# Nanobody mutations at the surface of a DUF3617 family protein

The surface considered here, on a DUF3617 family protein from Sedimenticola, consists mainly of strands, with adjoining loops and a little helix. It mixes methionines and other nonpolar residues with polar and charged ones.

Target sequence: MSVRYAMLASVLLFTMTPAAAEDMQISPGLWEVQITSKMPMLPQPTVKSMQHCFTTGQLSPDKIMENSSNCEFSDVQSSGSELNWKMSCTGHGGSMSGTGHFESAGTSMNGTLLMTMQMQGQQITMEHQWSGKRIGDCP

Starting nanobody sequence: QVQLAESGGGLVQPGGSLRLSCSASGGNYIINEVGWYRQAPGKQRELVASILLLPIPLTNYADSVKGRFTISRDNVEKRVYLEMNNLKPEDTAVYYCNAEVMTGEYWGQGTQVTVSS

The predicted pose of the binder on its target:
Amino acid sequence: MSVRYAMLASVLLFTMTPAAAEDMQISPGLWEVQITSKMPMLPQPTVKSMQHCFTTGQLSPDKIMENSSNCEFSDVQSSGSELNWKMSCTGHGGSMSGTGHFESAGTSMNGTLLMTMQMQGQQITMEHQWSGKRIGDCP
Amino acid sequence: QVQLAESGGGLVQPGGSLRLSCSASGGNYIINEVGWYRQAPGKQRELVASILLLPIPLTNYADSVKGRFTISRDNVEKRVYLEMNNLKPEDTAVYYCNAEVMTGEYWGQGTQVTVSS
Repeated sequence: MSVRYAMLASVLLFTMTPAAAEDMQISPGLWEVQITSKMPMLPQPTVKSMQHCFTTGQLSPDKIMENSSNCEFSDVQSSGSELNWKMSCTGHGGSMSGTGHFESAGTSMNGTLLMTMQMQGQQITMEHQWSGKRIGDCP
Repeated sequence: QVQLAESGGGLVQPGGSLRLSCSASGGNYIINEVGWYRQAPGKQRELVASILLLPIPLTNYADSVKGRFTISRDNVEKRVYLEMNNLKPEDTAVYYCNAEVMTGEYWGQGTQVTVSS
């Protein structure tokens, strides 16, 4: 009786293997992306609109930030519709840490990147907000 | 403060190619976005190409240069390049590097590109 319960508990521990993370999915094509950035020392946010051709629908943190500056990624969690990560970056002026969150509904996406650094004992925060929508086929 | 240096400008015949380079020195190296702008005599400065490095790498091009110019980054040497192919006389201008970093926005002094036979 107790051996059977112990064996069933072992089976439950075996099922604790995490499912493989899947990349966040978007519809390939021509996208219009708007980025709103709040920067330290600037009185107004900057808003930029860009058009970009995504030839694949898979977005991963590895591909997004591959070899970007001196940044390392951690705590990456992704599904077909959601992507979360932490990052740590270093440079001459010090270190910067951040978190990212993206969501996709296939033909639309939005997200936020929050970056924080310490400068002279003061915490300084930068925020990027993203919104995007598929507008057609790539040219 | 961050200082930007452009290089690679010069005189080239129509149909020729040049590669511009932008590097940063001084202060903070964490660069969010790099852009190439140009200004021809008597005209306003205009965006040519940009590469957003954070949070997601995206590129953008002016319509007049699509298919001929390519912006790229070398993470090992920490440089941003503008590869200019099939150059035309109307591409003649001073080309400027612009970098958006955490502490603000910085401009280089410019490099002359002249396309002439």

All structures and binding changes come from computation, and none has been checked by experiment. Numbering is sequential along each chain, without an antibody scheme. Each design mutates the running best, initially the starting nanobody, within its binding loops (CDR1 to CDR3).

## Design 1: G27I, N32D, L54S

G27I and N32D alter CDR1, and L54S alters CDR2. The starting nanobody has no reliable placement on the target, so its contacts are unknown. The variant is predicted to bind more weakly and is dropped. It cannot be placed either, leaving the result unexplained.

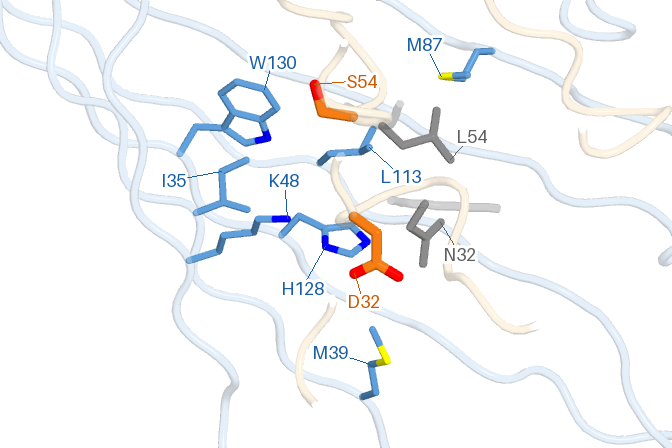
L54S and N32D, with old side chains in gray and new ones in orange, beside target I35, M39, K48, L113, H128 and W130 in blue. The close-ups each come from a single predicted structure, whose polar contacts are dashed; some don't hold up in repeat predictions, and the text doesn't count them.

## Design 2: N32T, L54H, E100V

Each CDR receives one mutation, again at positions with unknown contacts. A weaker binder is expected, so the start remains the running best. The binding mode is still uncertain and offers no explanation.

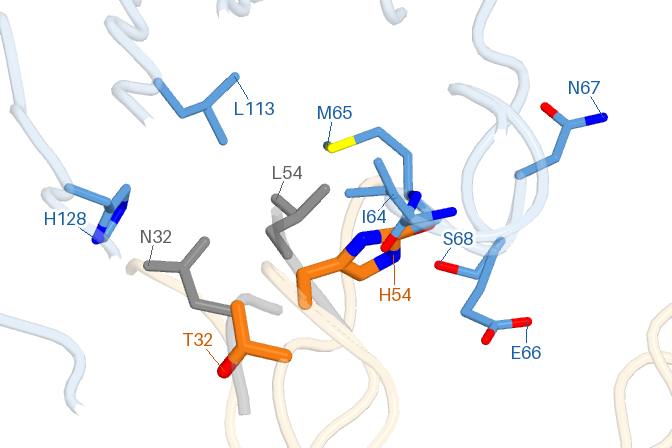
L54H and N32T with target I64 to S68, L113 and H128.

## Design 3: T59L, T103V

Threonines in CDR2 and CDR3, neither with known partners, become nonpolar. This design is predicted to bind much more tightly and becomes the running best.

The nanobody now has a defined placement. Its L59 lies against target H52 and makes a backbone hydrogen bond to it, while V103 meets target M41. Added nonpolar contact may help, but the two mutations cannot be credited separately.

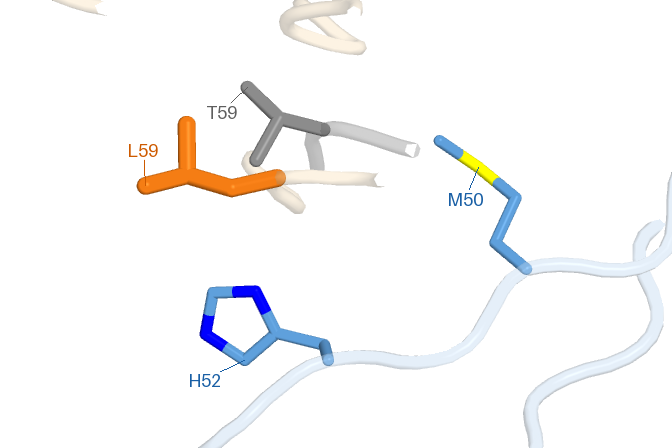
T59L with target M50 and H52.

## Design 4: P57T, L58Y

In CDR2, P57 rests against target I64 and N67, and L58 against target V33, M50 and H52. The mutations are predicted to destabilize the complex greatly and are discarded.

The nanobody shifts. T57 and Y58 hydrogen-bond to the backbone of target N67 and Q51, respectively, and new packing appears elsewhere, but CDR1 loses hydrogen bonds to target N70 and H92. The new contacts apparently do not make up for that anchorage.

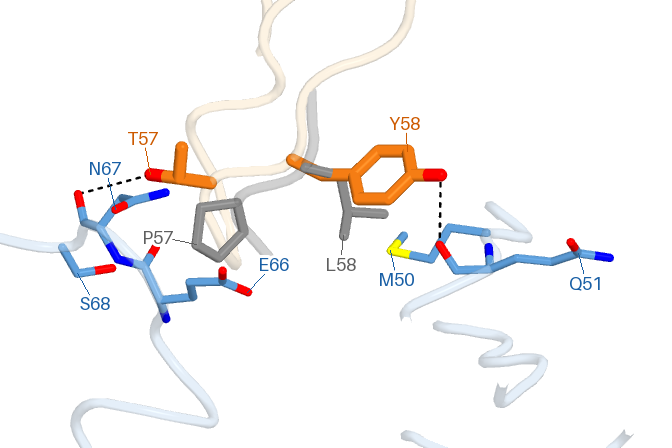
L58Y and P57T with target M50, Q51 and E66 to S68, the old binder superimposed on the new pose.

## Design 5: N28T, L52Y

N28 in CDR1 hydrogen-bonds to target N70 and, backbone to backbone, to target H92. L52 in CDR2 contacts target I35 and M50. The variant is expected to be a much weaker binder and is set aside. It has no dependable placement. Threonine's branching may disturb the backbone pairing, or tyrosine may crowd the strands.

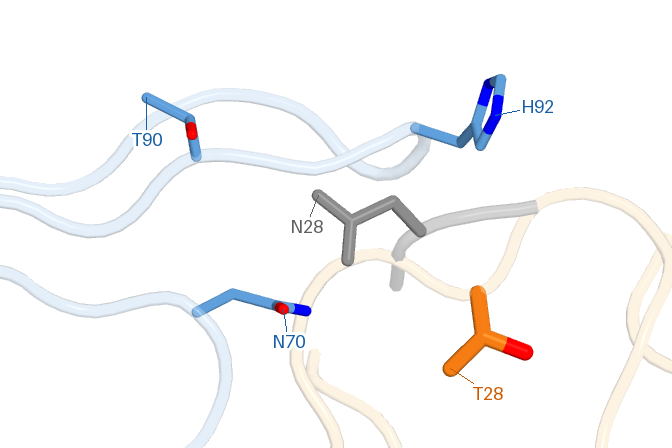
N28T, overlaid on the earlier pose, with target N70, T90 and H92.

## Design 6: L53N, L58Q

Amides replace two CDR2 leucines: L53, which touches target N67, and L58, which covers target V33, M50 and H52. Predicted to bind far more weakly, the design is dropped. No clear binding mode remains, possibly because burying an amide costs its hydrogen bonds to water.

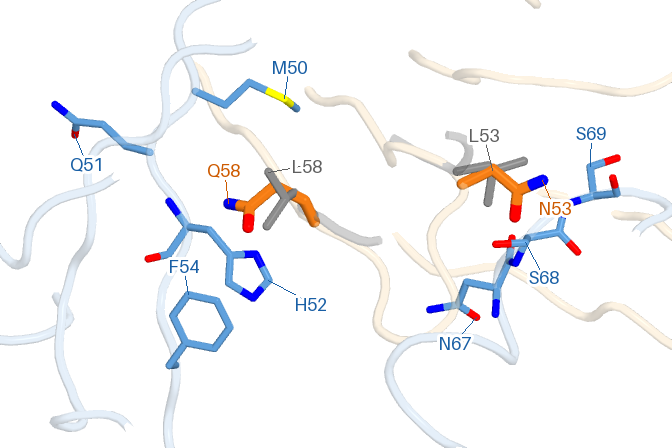
L58Q and L53N, overlaid on the earlier pose, with target M50 to H52, F54 and N67 to S69.

## Design 7: E33S, I56V

E33 in CDR1 forms a salt bridge with target K48, and I56 in CDR2 leans on target W130. Shortening both is predicted to destabilize the complex severely, and the running best stands. The new contacts are uncertain, but lost charge pairing and looser packing against the tryptophan are plausible causes.

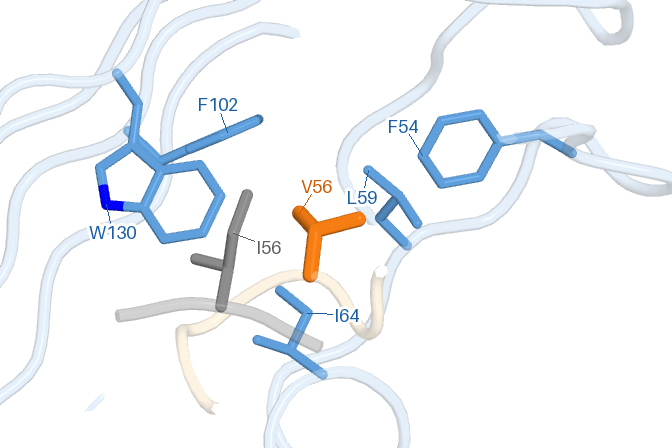
I56V with target F54, L59, I64, F102 and W130.

## Design 8: N28H, L52E, P57M

N28 bonds to target N70 and H92, L52 contacts target I35 and M50, and P57 meets target I64 and N67. A far weaker binder is expected, and none of the mutations is kept. The variant cannot be placed reliably. A charge beside nonpolar residues may be costly, as may losing proline's rigidity.

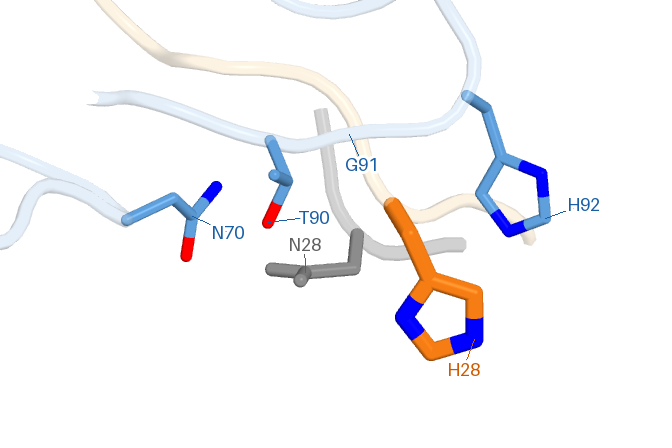
N28H, overlaid on the earlier pose, with target N70 and T90 to H92.

## Design 9: G27A, I56P, E100V

G27 has no consistent partner, I56 touches target W130, and E100 in CDR3 forms a salt bridge with target K48. This variant is predicted to bind much more weakly and is discarded. Its placement is unresolved. Valine cannot pair with lysine's charge, and a run of three prolines may distort CDR2.

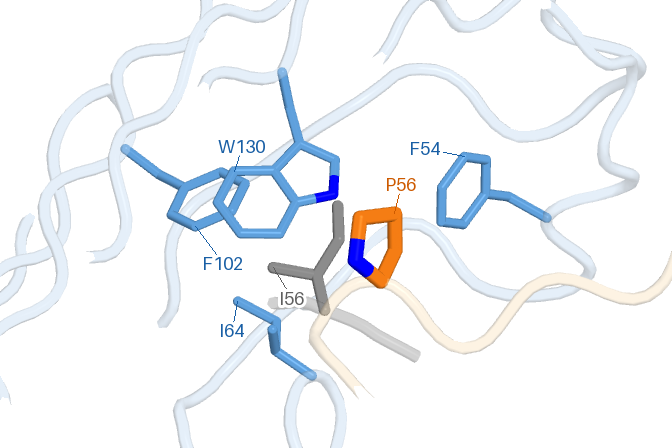
I56P with target F54, I64, F102 and W130.

## Design 10: I30E, I31L, M102D

In CDR1, I30 contacts target C89, T90 and M96, while I31 grazes target S69. M102 in CDR3 sits among target M96, M117 and M126. The mutations are predicted to destabilize the complex greatly and are not retained. No trustworthy arrangement emerges, perhaps because this methionine-rich patch poorly accommodates carboxylates.

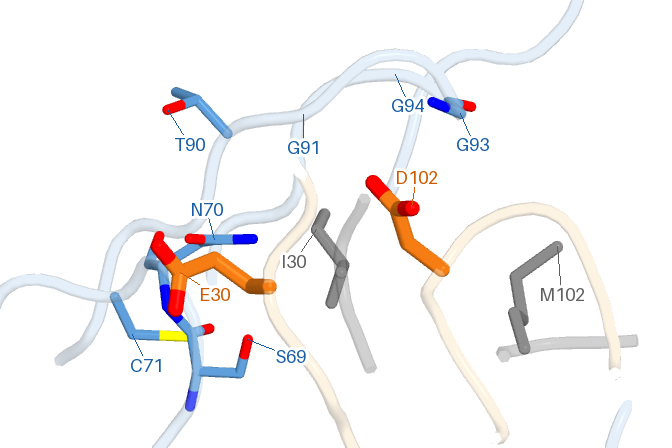
I30E and M102D, overlaid on the earlier pose, with target S69 to C71, T90, G91, G93 and G94.

## Design 11: L58E, E100D

L58 lies against target V33, M50 and H52, and E100 pairs with target K48. The design is expected to be a much weaker binder, leaving the running best unchanged. Its contacts cannot be assigned. Glutamate probably fits the leucine's site poorly, and the shorter aspartate may not reach the lysine.

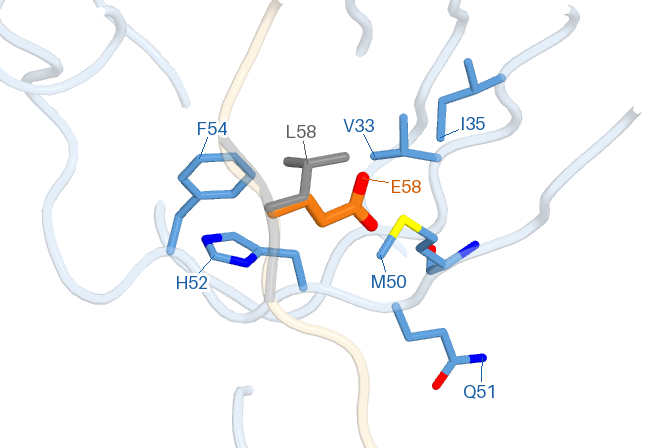
L58E, overlaid on the earlier pose, with target V33, I35, M50 to H52 and F54.

## Design 12: E33A, L58I

Alanine replaces E33, the other partner of target K48, and isoleucine replaces its isomer beside target V33, M50 and H52. The nanobody is predicted to bind far more weakly, so both mutations are dropped. It lacks a settled placement. Losing the salt bridge could explain this, though side-chain shape at binder position 58 may also matter.

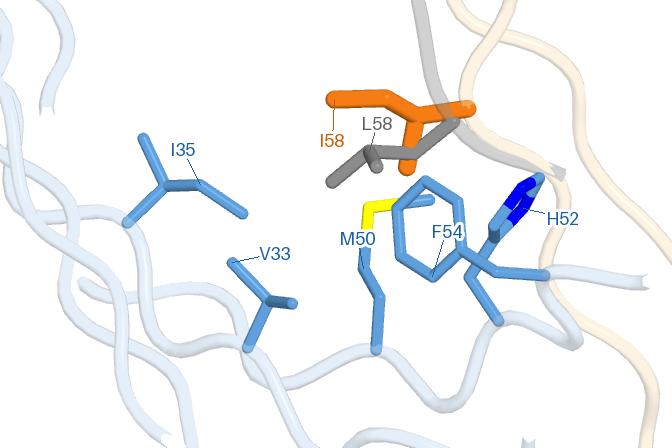
L58I, overlaid on the earlier pose, with target V33, I35, M50, H52 and F54.

## Design 13: I31Y, S50Y, P55A

I31 only brushes target S69, as S50 in CDR2 does target M50. P55 nestles among target I35, L113, H128 and W130. A large destabilization of the complex is predicted, and the design is set aside. Its binding mode is unclear. Alanine may underfill the proline's site, or the tyrosines may be too bulky.

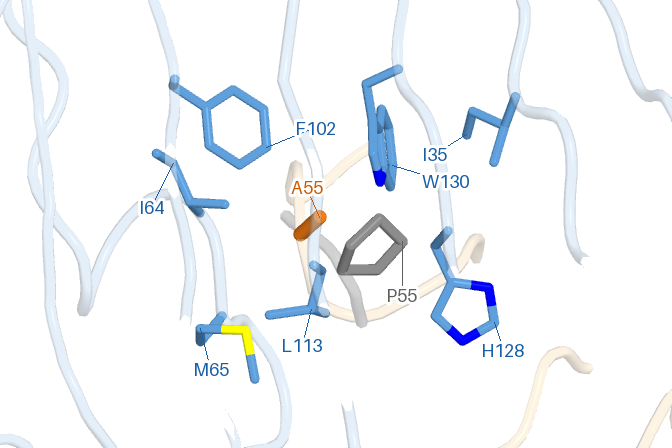
P55A with target I35, I64, M65, F102, L113, H128 and W130.

## Design 14: N28K, E33R

Positive residues replace N28, which bonds to target N70 and H92, and E33, which pairs with target K48. The variant is expected to be a far weaker binder and is not kept. It has no reliable placement, plausibly because arginine repels the lysine that glutamate attracts.

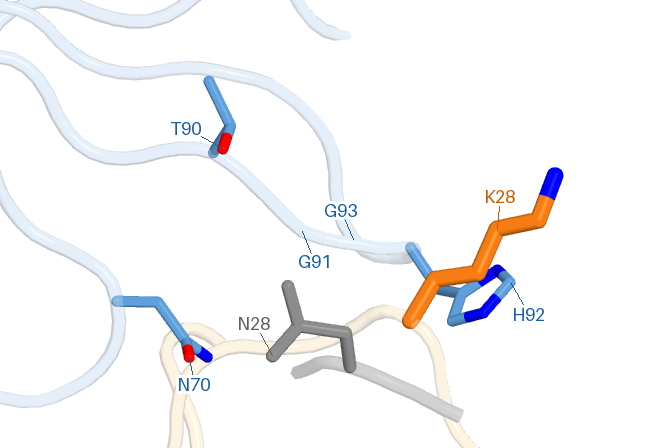
N28K, overlaid on the earlier pose, with target N70 and T90 to G93.

## Design 15: Y29F, L53A

Y29 in CDR1 rests on target H92 and makes a backbone hydrogen bond to target N70, while L53 touches target N67. Trimming both is predicted to destabilize the complex strongly, and the running best stands. The new contacts are uncertain. Phenylalanine retains the ring, which suggests the lost leucine matters, but the tyrosine hydroxyl may too.

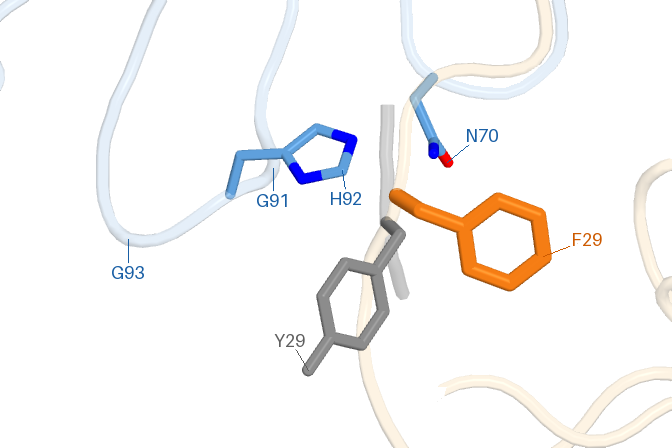
Y29F with target N70 and G91 to G93.

## Design 16: N28S, N32F, L54I

N28 bonds to target N70 and H92, N32 has no lasting contact, and L54 skims target S68, M87 and L113. This design is predicted to bind more tightly and becomes the running best.

S28 preserves the hydrogen bonds, F32 settles against target M96, M126 and H128, and I54 reaches target M115. Aromatic rings pack well against methionine, so F32 is a plausible contributor, although its effect is not isolated.

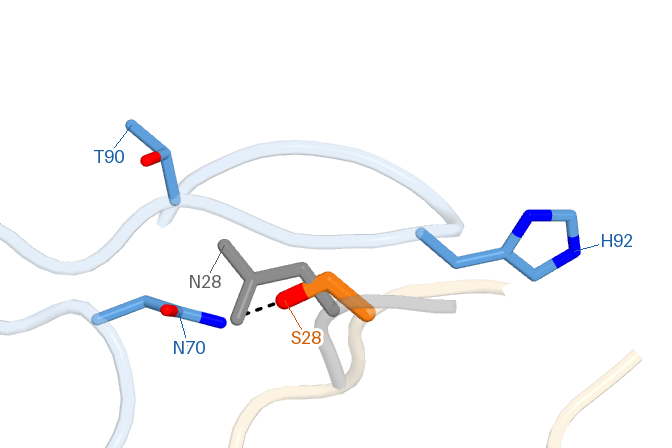
N28S with target N70, T90 and H92.

## Design 17: P55W, L58Y, L59H

P55 contacts target I35, L113, H128 and W130, L58 contacts target V33, M50 and H52, and L59 also engages that histidine. With aromatic residues at all three positions, a much weaker binder is expected, and the design is discarded. It cannot be placed with confidence, perhaps because the rings overcrowd the surface beneath CDR2.

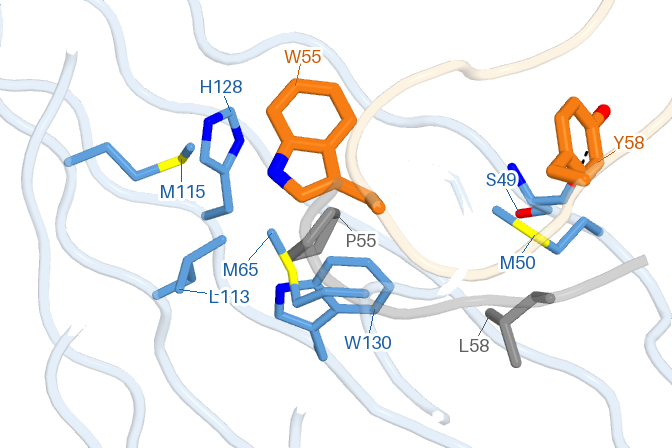
P55W and L58Y with target S49, M50, M65, L113, M115, H128 and W130.

## Design 18: S50V, L59T

S50 makes only glancing contact with target M50. L59, which lies against target H52, reverts to the starting threonine. The pair is predicted to stabilize the complex and is carried forward.

V50 now packs against target M50. T59 keeps the packing and backbone bond with target H52 and adds a further hydrogen bond to it, while I54 loses contact with target M115. Either mutation could account for the gain, and leucine at binder position 59 appears dispensable.

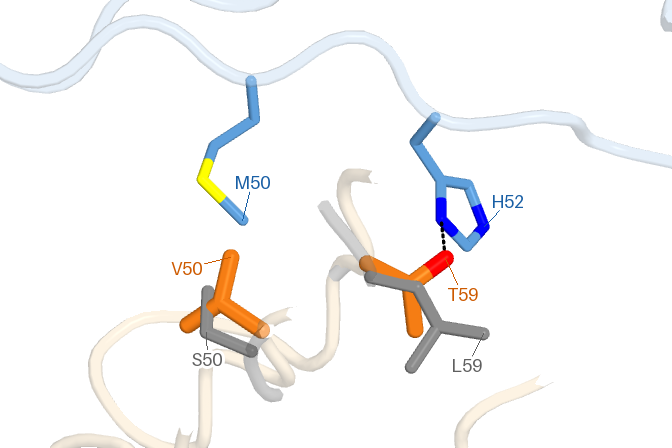
L59T and S50V with target M50 and H52.

## The resulting nanobody: N28S, N32F, S50V, L54I, T103V

Design 18 is the best overall. It is predicted to bind much more tightly than the start, with a confidently modelled interface.

Final sequence: QVQLAESGGGLVQPGGSLRLSCSASGGSYIIFEVGWYRQAPGKQRELVAVILLIPIPLTNYADSVKGRFTISRDNVEKRVYLEMNNLKPEDTAVYYCNAEVMVGEYWGQGTQVTVSS

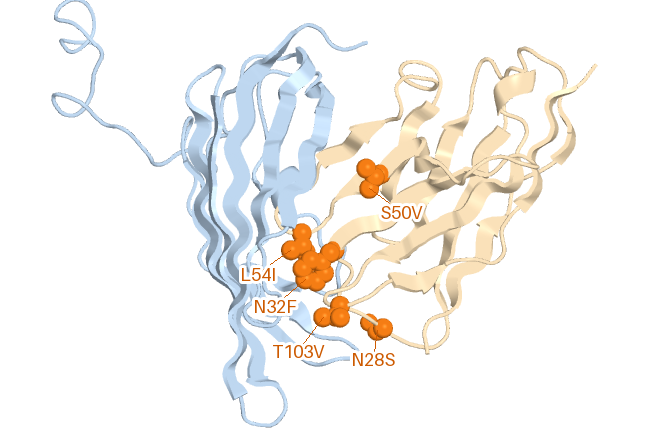
The whole final complex, with the target in pale blue, the binder in pale orange and side chains that differ from the start as orange spheres.

## What the target wants from a binder

The predictions favor closely fitting nonpolar side chains in CDR2. P55 and I56 gather around target W130, P57 meets target I64, and V50, L52 and L58 cover the patch formed by target V33, I35 and M50. A second nonpolar group, I30, F32 and M102, surrounds target M96 and its neighbors. I54 and V103 are retained, but the final contacts do not explain their value.

Around this packing, the models favor specific polar partners. Glutamates at binder positions 33 and 100 pair with target K48. A small polar residue at binder position 28, together with Y29, engages target N70 and H92. T59 bonds to target H52, and the framework residues N60 and K66 bond to target Q51.

The predictions disfavor designs that remove, shorten or reverse the charges facing target K48, put acidic residues at binder positions 30, 52, 58 or 102, or introduce large rings at binder positions 50, 52, 55 or 58. Every design replacing binder L53, P55, I56, P57 or L58 is expected to bind much more weakly. Because mutations always come in combination, these preferences at individual positions remain inferences.